# Side-chain changes in a nanobody against a DUF305 protein

The target is a DUF305 domain-containing protein from Enterobacterales.

Target sequence: MKHIYNLFLASLFTPLFYLPAAWAQSGGHPHTATPHAHYQDDPAFITKMDKIMVEMHQGMSEVALTGNKDIDFMIMMIPHHQGAIDMSRLILETSQDKEVQNMALSIITEQENEIAIMNQLIKEKKNAH

Starting nanobody, numbered sequentially rather than by an antibody scheme: EVQLVESGGGVVQPGGSLRLSCAASGFLVSGVSMYWYRQAAGIERELIASIYLDGEIQYVDSVKGRFTISRDNSENTMYLQMNSLRAEDTGLYYCATAMIRSGRPHPVWGQGTLVTVSS

Folding the sequences together gives this model.
């Protein structure tokens, strides 16, 4: 293992020690560092978004499961889809970015359609004695 | 093809009323969520009212109590009743939706109808 003998000369750990600190500081979304200046037109945006996520999680965890994994997948996916709709409705209230507006309009329509399909499939599978 | 056409815009004095229409073709207004937007000069377009597929209706604060969104399935038309109009309501009014086509959602926008509120 003579090539690894040069591990010492590589001074390899010095750059790594700096990288973790810089990477950790910039690696996450800085939502805890600078929340309010970014959202002056909707200062409650993060609070509203968090509330939607809590409601989505509660809906997914509190559903009555049937023991059929195909049905139960859809039962849990419906509140998940409603959460995405609610987030999209929220950004539509204040967004002036045409691309974001179009994305949110599209998400709402797609998720509404999928919820309707899943509800119908759940009904059909439950009725198939 | 899928189309939205706005009408009913015009010139009105402050405190006046207008009713905007959004006629849909190529799909049923009862089967989608639909929206009214407005664009004032020098500002990007903004949402003012929504009527969602589940029946929920939403207004932005600046129009609550003055504007009413509705739809008439027999006419395949969405409406915006605008009362107590103010100079700040001047702008180009659009209706919008998104449709599933070839398995993908596609936004659809009308051309707009102009509302001018002036003394």
């Amino acid at each position: 293992m003579k090539h690894i003998y040069n591990l010492f000369l590589a001074s390899l750990f010095t750059p790594l020690f700096y990288l973790p600190a810089a990477w950790a500081q910039s690696g996450g979304h800085p939502h805890t560092a600078t929340p309010h200046a970014h959202y002056q037109d909707d200062p409650a945006f993060i609070t509203k978004m968090d509330k939607i996520m809590v409601e989505m999680h509660q809906g997914m965890s509190e559903v009555a499961l049937t023991g059929n994994k195909d049905i139960d997948f859809m039962i849990m996916m419906i509140p998940h889809h409603q959460g995405a709709i609610d987030m999209s409705r929220l950004i539509l209230e204040t967004s002036q970015d045409k691309e974001v507006q179009n994305m949110a309009l599209s998400i709402i329509t797609e998720q509404e359609n999928e919820i309707a399909i899943m509800n119908q499939l759940i009904k059909e599978k439950k009725n198939a004695h | 093809e899928v189309q939205l056409v706005e009408s009913g815009g015009g010139v009105v004095q402050p405190g006046g009323s207008l009713r905007l229409s959004c006629a849909a073709s190529g799909f049923l207004v009862s089967g989608v969520s639909m929206y009214w937007y407005r664009q004032a000069a020098g500002i990007e377009r903004e949402l003012i009212a929504s009527i969602y597929l589940d029946g929920e209706i939403q207004y932005v604060d600046s129009v609550k109590g003055r504007f009413t969104i509705s739809r008439d399935n027999s006419e395949n038309t969405m409406y915006l009743q605008m009362n107590s109009l103010r100079a700040e309501d001047t702008g180009l009014y659009y209706c919008a939706t998104a449709m599933i086509r070839s398995g993908r959602p596609h936004p659809v926008w009308g051309q707009g109808t102009l509302v001018t509120v002036s003394s």

All structures and effects on binding described here are computed predictions, not laboratory measurements.

## CDR2 and the target's charged residues

What happens when Q58R puts a positive charge in the binder's CDR2?

The change is predicted to be helpful, and this variant becomes the incumbent, the design on which further changes are made. Q58 rests against target E93, whereas R58 forms a salt bridge with it, and binder L47 gains a contact with E93 too. These gains appear to outweigh the cost of bringing a positive charge near target R89.

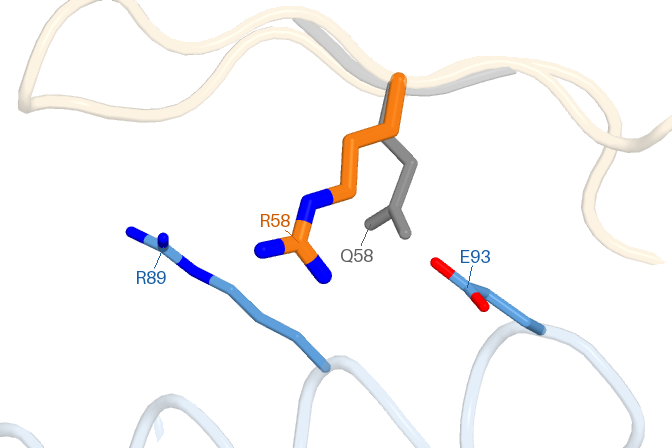
Q58R beside target R89 and E93, with the old side chain in gray, the new one in orange and target residues in blue. Throughout, dashed lines are the polar contacts of just the one model drawn; a bond that most other predictions lack is treated as absent in the text.

Can the same loop take a large aromatic residue, as in D54W?

This change is expected to reduce affinity sharply, so D54 stays. The aspartate forms a salt bridge with target R89, and with tryptophan in its place the binder can no longer be positioned reliably. Lost charge pairing and added bulk are both plausible causes, and this variant cannot separate them.

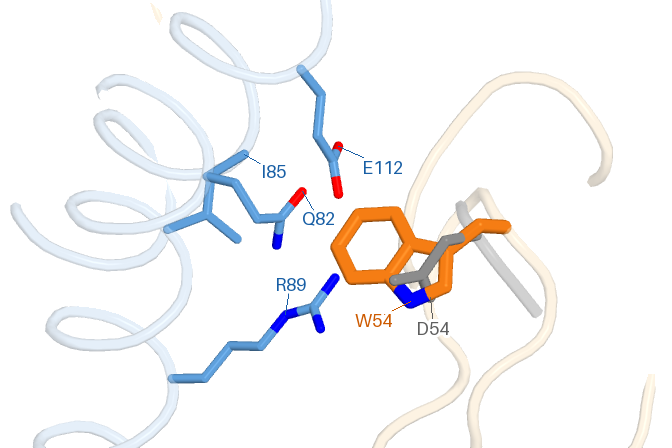
D54W laid onto the earlier design's pose, with target Q82, I85, R89 and E112.

How does the neighbouring position respond to the shorter side chain of L53V?

It is predicted to be harmless, but brings no gain, and the incumbent keeps L53. Leucine and valine both lie against target E112, which suggests that this contact does not need leucine's extra reach.

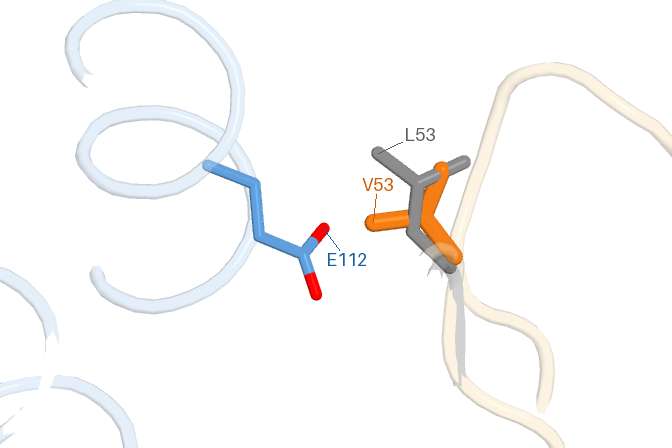
L53V next to target E112.

## CDR1 and CDR3 around target L105

What follows when Y35L trades an aromatic side chain in CDR1 for an aliphatic one?

The trade is predicted to be very harmful and is not kept. Y35 sits against target L92 and L105, both hydrophobic residues on helices, while the leucine variant has no dependable bound arrangement. Leucine is hydrophobic too, so the size or shape of the tyrosine probably matters.

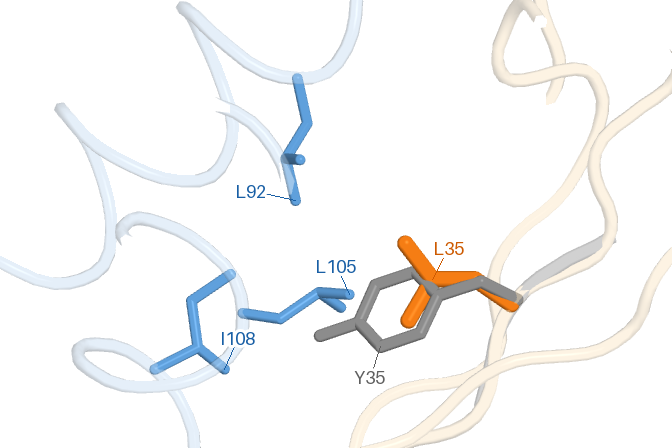
Y35L among target L92, L105 and I108.

And if leucine replaces a CDR3 proline, in P107L?

Affinity is expected to fall steeply, and the incumbent stands. P107 lies against target N102, but the prediction for L107 is too uncertain to assign contacts. Proline restricts the backbone, so it may hold the loop in a shape that fits the target helix; leucine may also be too large here.

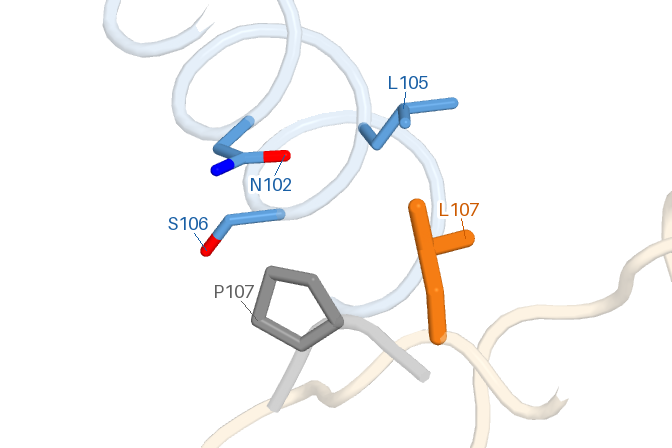
P107L with target N102, L105 and S106.

## CDR2 opposite target E93

What does removing a side chain altogether do in R58G?

The removal is predicted to be harmful, so R58 remains. Glycine gives up the salt bridge to target E93 and makes no consistent contact of its own, and binder L47 loses its contact with E93 as well. Relieving the like-charge approach to target R89 apparently does not make up for this.

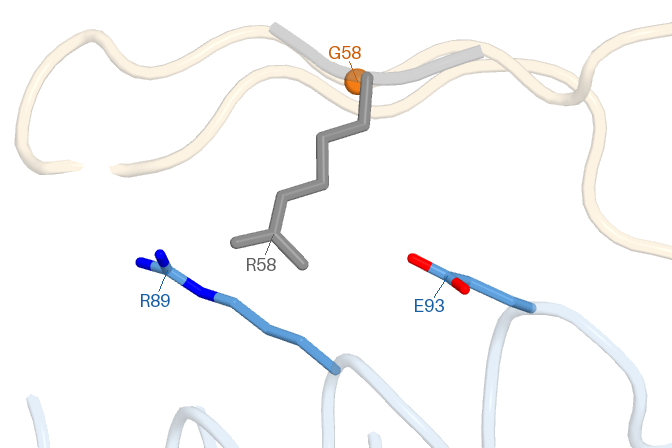
R58G near target R89 and E93.

## Along CDR3

Does it matter if M99V swaps a flexible side chain for a compact one?

The swap is expected to enhance affinity, and the incumbent now carries Q58R+M99V. Either residue only grazes target T109, so the contacts do not explain the gain. Valine branches at its β-carbon, which limits backbone freedom and might steady binder A98 and I100, the neighbours that engage T109 more directly.

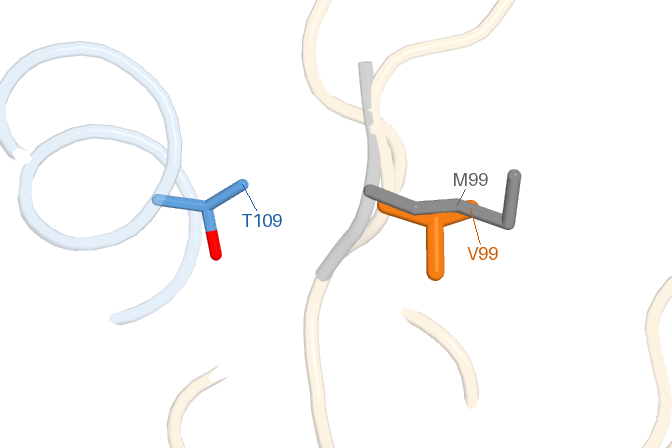
M99V beside target T109.

What comes of adding a positive charge farther along the loop with S102R?

Predicted affinity is essentially unchanged, and S102 is retained. Neither serine nor arginine keeps up any contact with the target, so the new charge seems to have no partner there.

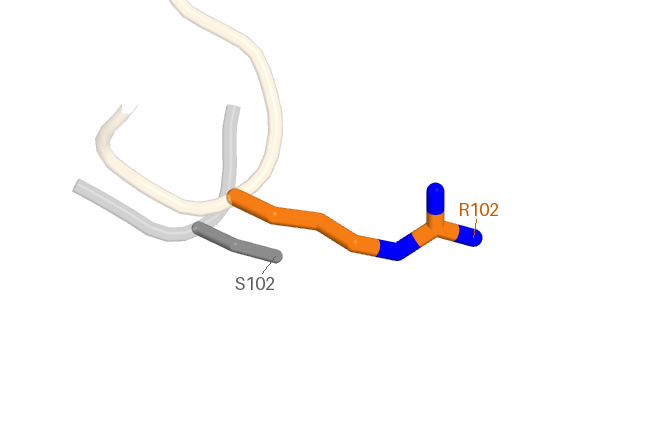
S102R, with no target residue close enough to be drawn.

How does the base of CDR3 respond to the more hydrophobic T97I?

This variant is expected to reduce affinity greatly and is set aside. T97 only brushes target L105, yet isoleucine leaves the binder without a trustworthy placement. So slight a contact cannot readily account for the loss. Threonine's hydroxyl or smaller size may instead support the nanobody's own structure.

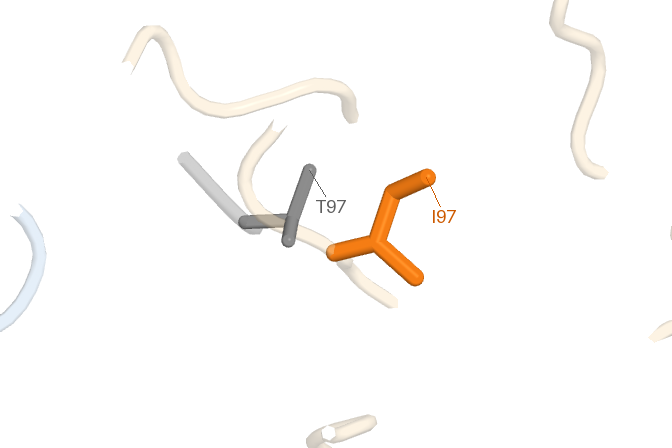
T97I, with no target residue near enough to appear.

What if V99I lengthens the binder's valine by one carbon?

The change is predicted to be harmless, with no advantage that would displace V99. Isoleucine skims target T109 just as valine does. Both are β-branched, which fits the idea that this position acts through loop shape.

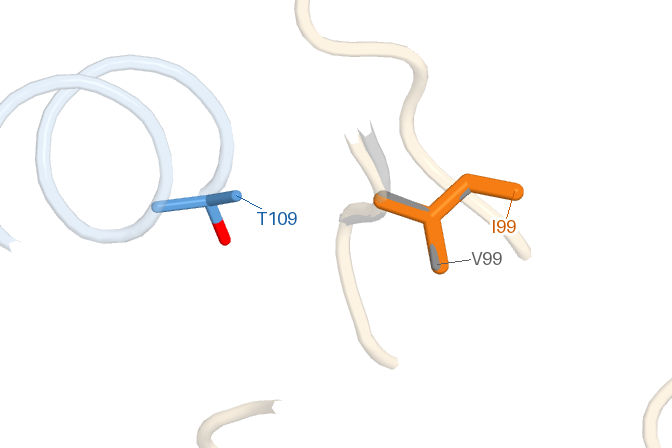
V99I beside target T109.

## CDR2 and CDR3 at target E93 and T109

How does an uncharged aromatic ring compare with arginine in R58Y?

Tyrosine is predicted to be helpful, giving a new incumbent that is Q58Y+M99V relative to the start. R58 pairs with target E93 but also presses against the like-charged target R89. Y58 lies against E93 without a salt bridge, and the contact between binder L47 and E93 disappears. A likely reading is that the ring supplies a broad contact surface without repelling R89. The worth of a salt bridge depends on the other charges around it.

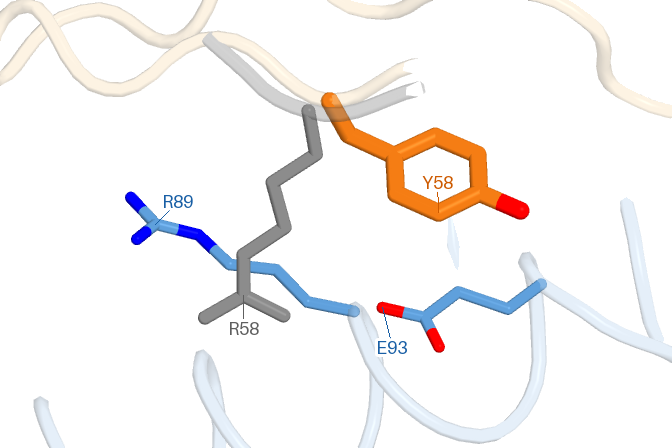
R58Y with target R89 and E93.

What does isoleucine's isomer do at position 99, in V99L?

Leucine is expected to reduce affinity, so valine stays. The marginal contact with target T109 persists and offers no explanation. Valine and isoleucine branch next to the backbone, while the less favored methionine and leucine do not, so a conformational preference would fit all four.

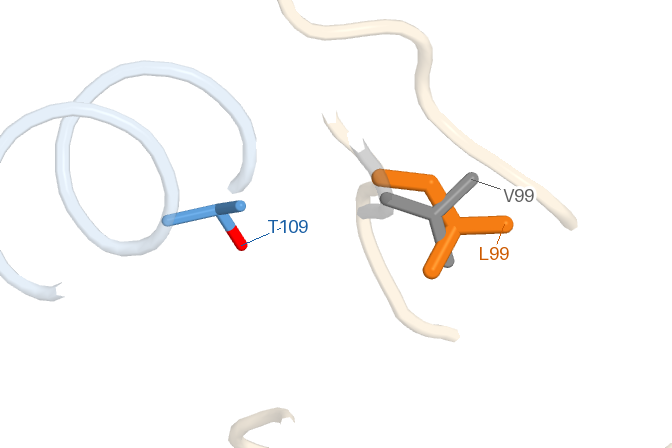
V99L next to target T109.

## CDR1 and CDR2 around target R89 and L92

What is the effect of Y52T, which puts a small polar residue in CDR2?

It is predicted to be harmful, and the incumbent keeps Y52. Threonine still touches target R89, as tyrosine does, but binder D54 and E56 lose their salt bridges to that arginine. The ring may hold R89 where these acidic side chains can reach it.

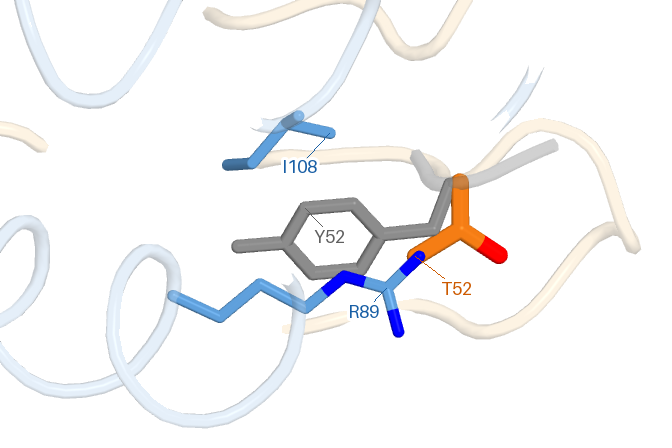
Y52T with target R89 and I108.

How does a β-branched hydrophobic residue fare in CDR1, with Y35I?

This change is expected to reduce affinity and is not carried forward. Like tyrosine, isoleucine contacts target L92 and L105, so the identity of its partners does not explain the loss. The penalty is milder than that of Y35L, which was made on an earlier incumbent. Together they suggest that a broad ring covers this patch better than a smaller aliphatic group.

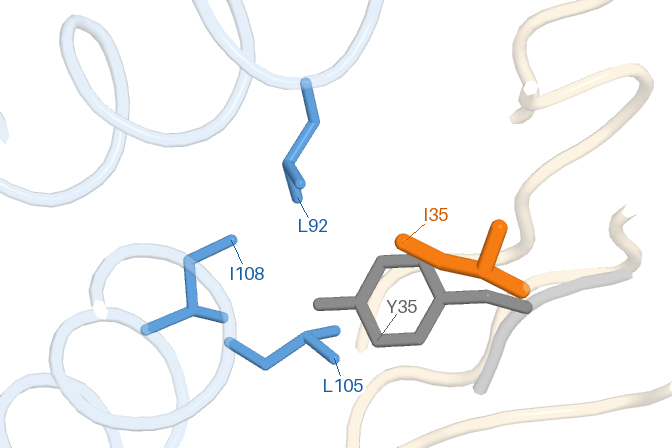
Y35I among target L92, L105 and I108.

What happens when E56W replaces a CDR2 glutamate with tryptophan?

The replacement is predicted to be harmless, though no better, and E56 stays. Its salt bridge to target R89 gives way to a glancing contact from the ring. Set beside D54W, this suggests that acidic residues sharing a partner can differ greatly in importance, or in the room they leave for a bulky substitute.

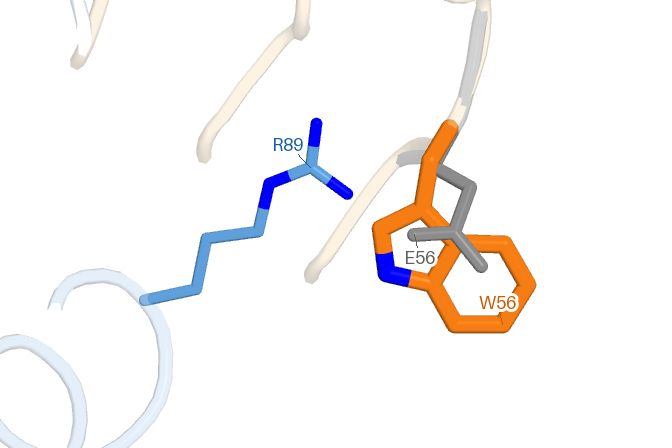
E56W beside target R89.

Can a flexible amide stand in for the ring in Y52Q?

Glutamine is predicted to be harmful, leaving the incumbent in place. Q52 keeps the contact with target R89 and even adds a hydrogen bond to it, but binder D54 loses its salt bridge. Y52T loses the same bridge, which supports the inference that tyrosine helps organize the pairing of D54 with R89.

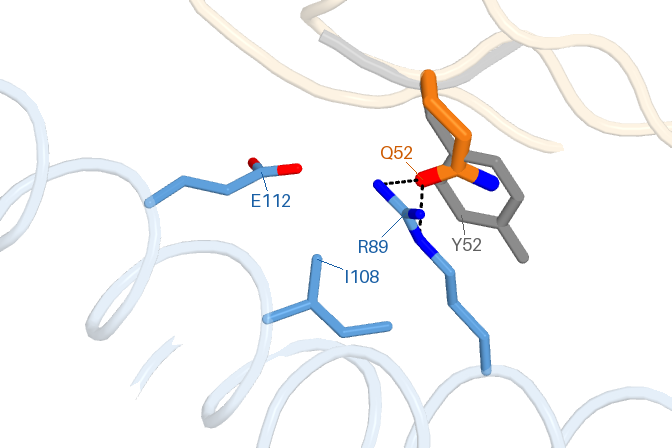
Y52Q with target R89, I108 and E112.

## The interface as a whole

The best design is Q58Y+M99V, and its predicted binding is far better than that of the starting nanobody.

Its sequence: EVQLVESGGGVVQPGGSLRLSCAASGFLVSGVSMYWYRQAAGIERELIASIYLDGEIYYVDSVKGRFTISRDNSENTMYLQMNSLRAEDTGLYYCATAVIRSGRPHPVWGQGTLVTVSS

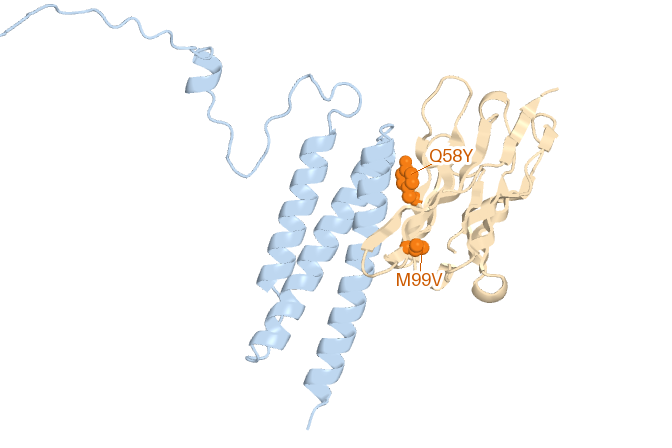
The whole final complex, with the target in pale blue, the binder in pale orange and the side chains changed by Q58Y+M99V as orange spheres.

The modelled site is mostly helical, with charged residues beside a hydrophobic patch. At target R89, the predictions favor tyrosine at binder position 52 and aspartate at 54, while position 56 tolerates tryptophan. Opposite target E93, they favor tyrosine at 58 over arginine, and arginine over glutamine or glycine. Target L92 and L105 are best served by the ring of binder Y35, and either leucine or valine at 53 suits target E112.

In CDR3, the predictions favor threonine at 97, a β-branched valine or isoleucine at 99, and proline at 107. Binder A98, I100 and P105 also meet the target helix between S106 and N113. Binder S33 and the framework residues Y37, E44, R45, L47 and W109 complete the interface, although no variant tests these or A98, I100 and P105.

The changes to avoid, on these predictions, are smaller side chains in place of binder Y35 or Y52, tryptophan at 54, glycine at 58, isoleucine at 97, and leucine at 99 or 107. Positions that scarcely reach the target, such as 97 and 99, need as much care as those that press against it.